# Designing a minibinder for a Streptomyces DUF6292 protein

How does a small protein hold on to a surface that mixes an exposed strand edge, greasy side chains and charges of both signs? That is the problem this site on a Streptomyces DUF6292 family protein poses for a 65-residue minibinder. All structures and outcomes here are computed predictions, and none comes from an experiment.

Target: MIRQEWGTWPQALPHWPYVQALDQALTDRGIAPGIVRADRTSRAYCQVDRRQTLYKTLIWDVSRTGARGGVRLHWDEETGWAYAKLGSSPNDLLLTAPVTPLHRVFASPDDVAHVADGLVRHWRTPDGEYGAEWDRASEIRTACEAFRHYRVC

Starting binder: MRKFRIYRKNGKYIVEFSDGSIHIFREDEDGDIEFSDIRLESLSPETIKEILSRIRNSDRIIELN

Backbone model:
Amino acid sequence: MIRQEWGTWPQALPHWPYVQALDQALTDRGIAPGIVRADRTSRAYCQVDRRQTLYKTLIWDVSRTGARGGVRLHWDEETGWAYAKLGSSPNDLLLTAPVTPLHRVFASPDDVAHVADGLVRHWRTPDGEYGAEWDRASEIRTACEAFRHYRVC
Amino acid sequence: MRKFRIYRKNGKYIVEFSDGSIHIFREDEDGDIEFSDIRLESLSPETIKEILSRIRNSDRIIELN
Repeated sequence: MIRQEWGTWPQALPHWPYVQALDQALTDRGIAPGIVRADRTSRAYCQVDRRQTLYKTLIWDVSRTGARGGVRLHWDEETGWAYAKLGSSPNDLLLTAPVTPLHRVFASPDDVAHVADGLVRHWRTPDGEYGAEWDRASEIRTACEAFRHYRVC
Repeated sequence: MRKFRIYRKNGKYIVEFSDGSIHIFREDEDGDIEFSDIRLESLSPETIKEILSRIRNSDRIIELN
């Protein structure tokens, strides 16, 4: 089989580096999610004066949480982090709320992974106070803001 | 349906879409891919079925590393 030895991925959305950093931090803790999505909101939710936002979603099903239920972490470039506790089915939403302990939209990957560890391993509601910002937040925020000029609905 | 490519690296499948979005589907300890959610607005059930079919059949999967 002839393999493509291309050293670069196709052009990714600007928040992809943050998704990669977080996925690596979760992998290092042994709690890698089963599904990771780095995308933008559907045009079906756009209004004339609104823009699509960049988001990411991380999902652990019951096989990864030890049968308590699924866990979802969601990030949006405008609103930051939110979590959900899911039932046995991923469509069975038990609870969703902002991750208020994470004080930055671009919270550091280690702090996010720490919160995720509590949710995934211990079914723990996020608590504590975490103010650290990801070290590339300024660069990636700028890229996300520049990308908005190409997302007017 | 958006065009996409599927790459495999170390037990994860990386799905790159033509609009720059990227989704990862991971194998569990048994080598199975969990299918958990169609709530994501950007993936139709038909797209999910096609991705999973290609993974199960090793159809047009680009190996990394």

In the starting model, the binder's third strand pairs with the target's backbone at G34, V36 and A38. Each round makes substitutions in the parent sequence, the best binder so far.

## Round 1: H23Y, L40K, E41K

Binder H23 lies against target R37 and hydrogen-bonds to target D39. Binder L40 has no steady contact, and E41 grazes target S42 and Y45. Would these substitutions loosen the predicted grip?

Result: Yes, the modelled grip loosens, so the parent stays.

Y23 keeps R37 but loses the D39 bond, and neither lysine finds a steady partner. The binder shifts, breaking its R2 salt bridge to target D39 and a backbone bond to target L13. These losses may explain the decline, but no single substitution can be blamed.

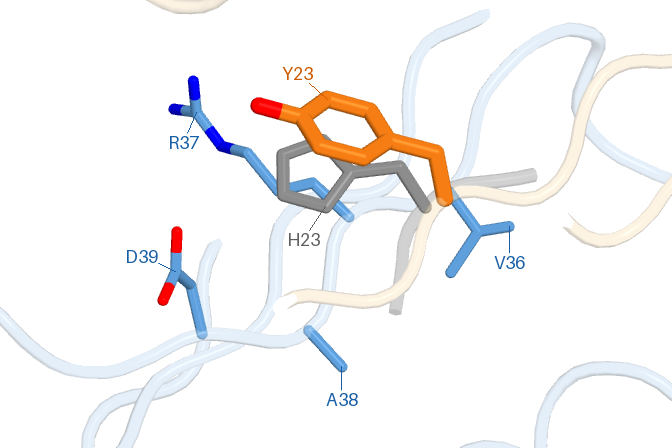
H23Y near target R37 and D39, with the old side chain gray, the new one orange and target residues blue. These views use one predicted model apiece and draw its polar contacts as dashes; the text counts only contacts that most of the models share.

## Round 2: I22V, R26Q, L64I

Binder I22 rests on target W16, and L64 grazes target R3. Binder R26 forms a salt bridge with target D23 and hydrogen bonds to T27 and the P33 backbone. Is this variant predicted to be a stronger partner?

Result: No, a far weaker one in the model.

It cannot be placed reliably on the target. Glutamine lacks arginine's charge and reach, a plausible cause, though the other substitutions may contribute.

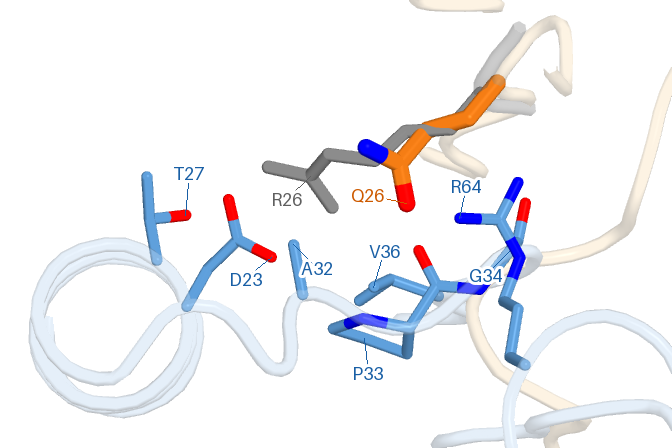
R26Q laid onto the earlier pose, near target D23, T27 and P33.

## Round 3: S36E

Binder S36 only brushes target I35, I59 and P90. Does glutamate help, hurt or leave predicted binding alone?

Result: It hurts predicted binding badly.

No dependable pose emerges. A longer, charged side chain may be hard to fit beside these nonpolar residues.

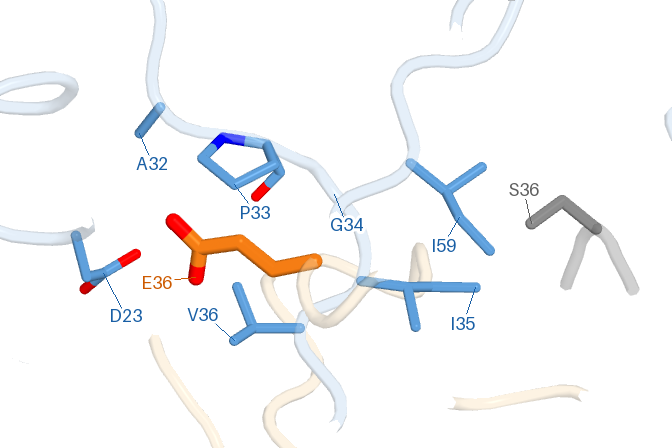
S36E laid onto the earlier pose, near target I35 and I59.

## Round 4: E34F

Binder E34 lies against target G34 and D61, bonding to the D61 backbone despite their like charges, and forms a salt bridge with target R64. Would phenylalanine cost the binder its predicted grip?

Result: Yes, the computed grip loosens greatly.

The binding position becomes uncertain. This spot probably needs a polar side chain, since a phenyl ring cannot replace those bonds.

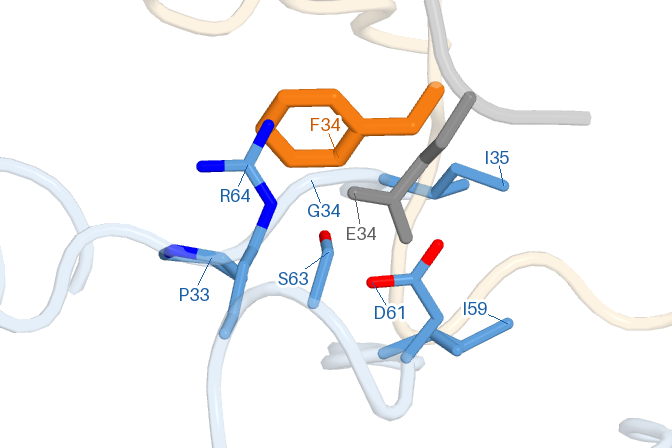
E34F laid onto the earlier pose, near target D61 and R64.

## Round 5: R5D, F25A, E34F

Binder R5 has no steady contact, F25 covers target I35, and E34 engages target D61 and R64. Does the model see a stronger partner here?

Result: No, it predicts a far weaker one.

Again there is no trustworthy pose. E34F does this alone, so we learn little about the other two.

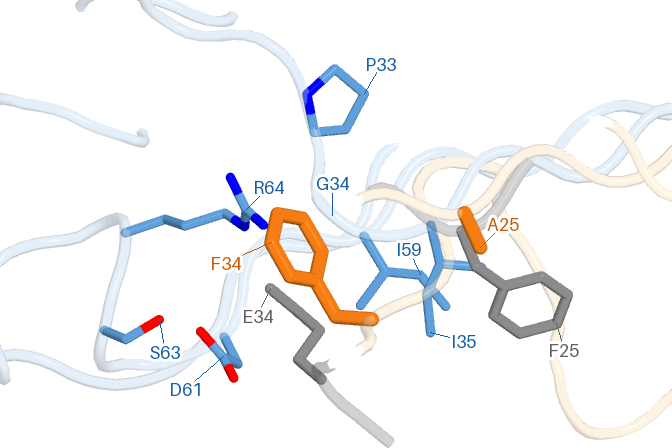
E34F and F25A laid onto the earlier pose, near target I35, D61 and R64.

## Round 6: D37W

Binder D37 sits against target I59 and P90. How would you rate tryptophan: helpful, harmful or neutral?

Result: It helps predicted binding, and this variant becomes the parent sequence.

W37 keeps both neighbours and reaches target D61, V62, G70, L86 and S89, while binder I38 settles against target I35. The large ring likely buries a mostly nonpolar patch that a small, charged aspartate leaves uncovered.

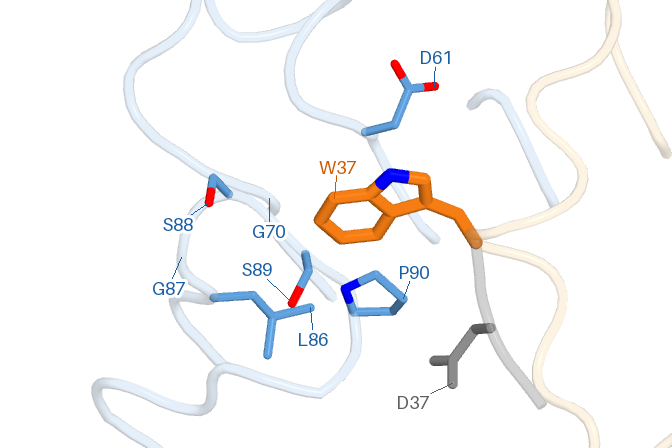
D37W among target D61, G70, L86, S89 and P90.

## Round 7: H23Y, S36A, W37D

Binder H23 touches target R37, S36 skims target P90, and W37 covers the patch around target I59 and L86. Would this variant lose grip in the model?

Result: Yes, its predicted grip loosens.

Y23 gains a hydrogen bond to R37 and A36 meets P90, but D37 retains only a glancing contact with P90. Losing the ring probably outweighs those gains.

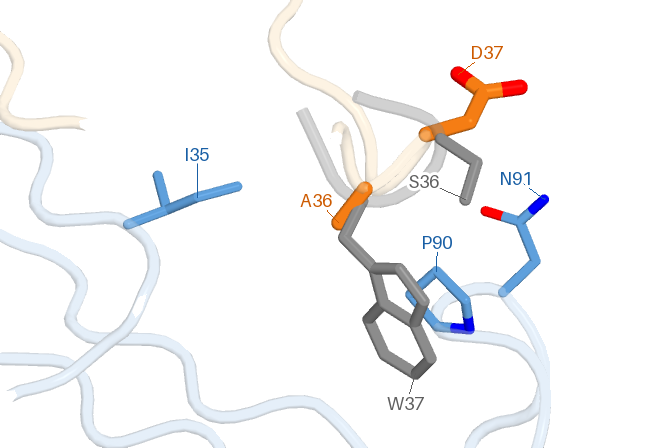
W37D and S36A near target I35 and P90, with the old binder laid onto the new pose.

## Round 8: S21A

Binder S21 lies against target D39. Is the alanine variant a stronger predicted partner?

Result: No, an equivalent one in the model, so the parent stays.

A21 makes the same contact, suggesting that the hydroxyl is dispensable in this parent.

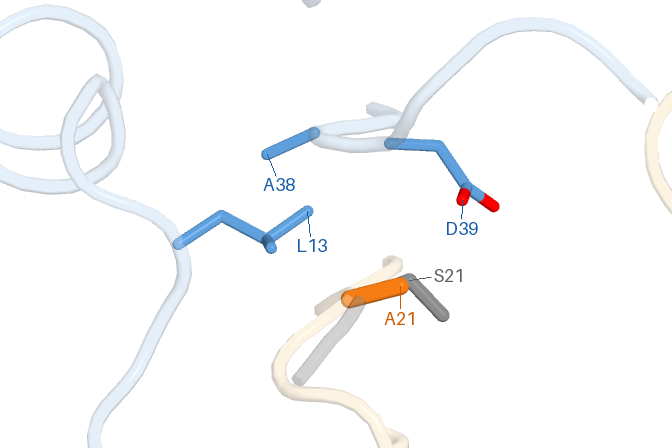
S21A beside target A38 and D39.

## Round 9: I62M

Binder I62 has no steady target contact. Does methionine help, hurt or make no difference?

Result: It is about neutral for predicted binding and is not kept.

M62 just grazes target W6, probably too lightly to matter.

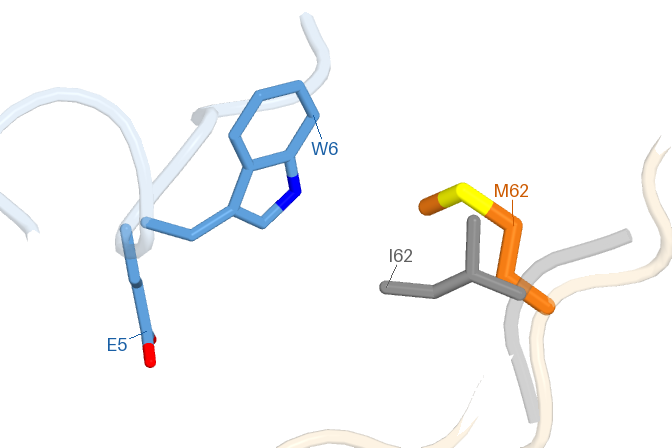
I62M near target E5 and W6.

## Round 10: R5K, S18K, S21A

In this parent, binder R5 leans on target E5 and W9 and hydrogen-bonds to the E5 backbone. Binder S18 touches target W9, and S21 touches target D39. Would the predicted grip slacken?

Result: Yes, the modelled grip slackens sharply.

The variant has no reliable placement. S21A is tolerated alone, so suspicion falls on the lysines or the combination.

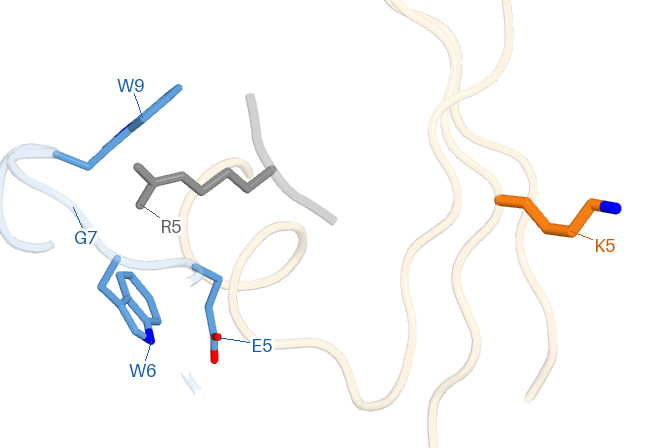
R5K laid onto the earlier pose, near target E5 and W9.

## Round 11: E16S, S18K, W37D

Binder E16 brushes target W6, W9, P10 and A12, S18 touches target W9, and W37 covers the nonpolar patch. Do these substitutions give a stronger predicted partner?

Result: No, the model finds a weaker one.

S16 skims W9 and K18 rests on it, while D37 only grazes target R37, R72 and P90. Uncovering the patch is again the likely cost.

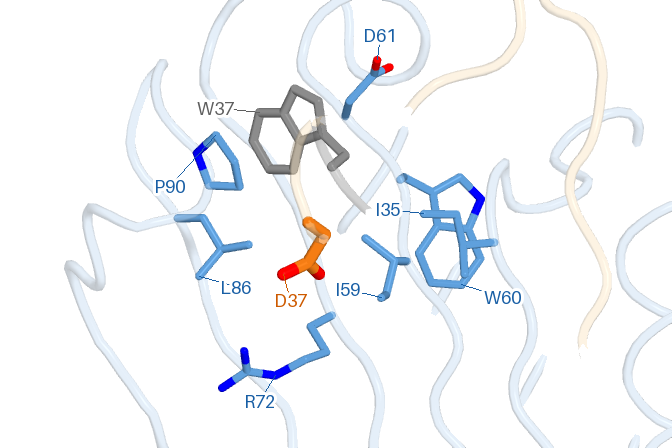
W37D near target I59, R72, L86 and P90.

## Round 12: K12H, W37F, E63Y

Binder K12 forms a salt bridge with target D23, W37 spans target I59 to P90, and E63 has no steady contact. Helpful, harmful or neutral?

Result: Very harmful to predicted binding.

The model settles on no convincing pose. Histidine probably gives up the salt bridge and phenylalanine offers a smaller ring, but their effects cannot be separated from each other or from E63Y.

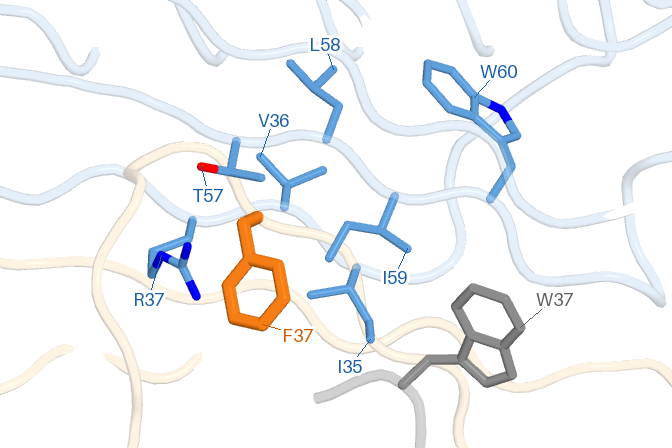
W37F laid onto the earlier pose, near target I35 and I59.

## Round 13: R5K

Binder R5 contacts target E5 and W9. Would lysine alone weaken the predicted grip?

Result: Yes, the computed grip is far weaker.

The pose is again uncertain, so this substitution could account for round 10. Lysine keeps the charge, which suggests that charge alone is not what this position supplies.

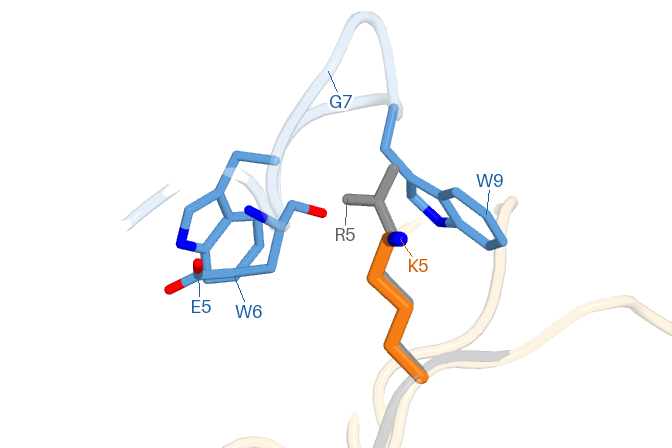
R5K laid onto the earlier pose, beside target E5, W6 and W9.

## Round 14: S21D

Binder S21 touches target D39. Does aspartate make a stronger partner in the model?

Result: No, a far weaker predicted partner.

D21 gains a salt bridge with target R40 but presses a negative charge against D39. Since uncharged alanine is tolerated, repulsion is the likely cause.

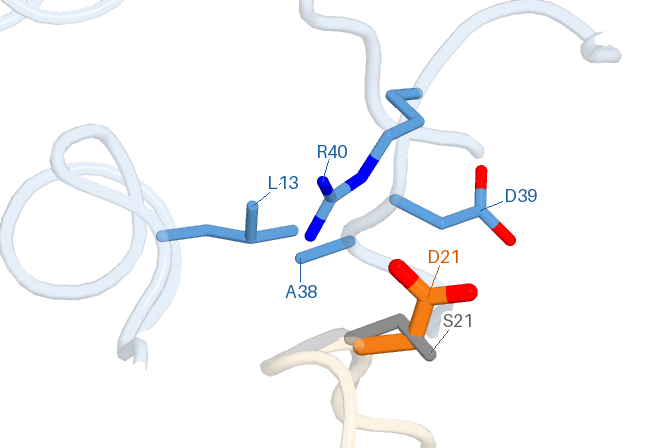
S21D near target D39 and R40.

## Round 15: S18K, H23Y, E34N

Binder S18 touches target W9, H23 touches target R37, and E34 touches target D61. Do these substitutions help, hurt or change nothing?

Result: They help predicted binding, and all three enter the parent sequence.

K18 reaches target P10 as well as W9, Y23 hydrogen-bonds to R37, and N34 hydrogen-bonds to D61. Binder S21 also gains a bond to target D39. Asparagine plausibly suits D61 by staying polar without the negative charge, but the credit belongs to the set. S18K and H23Y both appear in weaker variants earlier, so the accompanying substitutions matter.

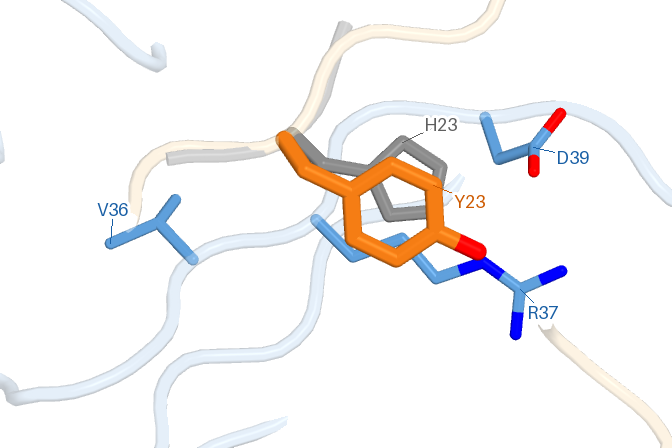
H23Y beside target V36, R37 and D39.

## Round 16: R5I

Binder R5 now rests on target W6 and W9. Would isoleucine loosen the predicted grip?

Result: No, the modelled grip stays about the same, and R5 remains.

I5 touches both tryptophans, so nonpolar contact seems sufficient in this parent. The contacts do not explain why lysine fares so poorly in the previous one.

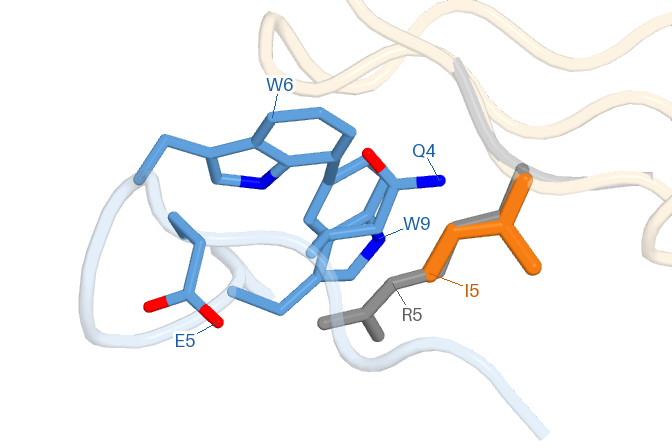
R5I beside target W6 and W9.

## What the target asks of a binder

The best design comes from round 15 and carries S18K, H23Y, E34N and D37W. It is predicted to bind far better than the start, with a confidently modelled interface.

Final binder: MRKFRIYRKNGKYIVEFKDGSIYIFREDEDGDINFSWIRLESLSPETIKEILSRIRNSDRIIELN

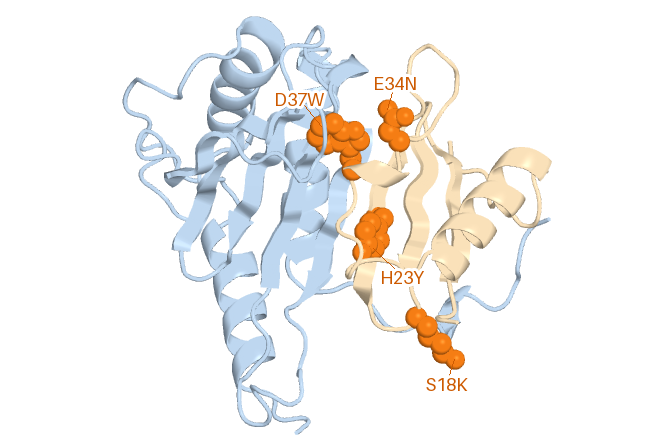
The final complex, with the target pale blue, the binder pale orange and side chains that differ from the start as orange spheres.

The predictions favor a binder strand paired with the target's edge, with nonpolar I22, I24 and F25 covering target W16, V36 and I35. They favor keeping binder K12 and R26 as positive partners for target D23, although neither is tested alone. The clearest single gain is tryptophan at binder position 37, over target I59, V62, L86 and P90.

Around that core, the models favor a small, uncharged residue at binder position 21, arginine or isoleucine at 5, and, as a set, lysine at 18, tyrosine at 23 and asparagine at 34. They disfavor negative charge at binder positions 21 and 36, a return to aspartate at 37, phenylalanine at 34 and lysine at 5.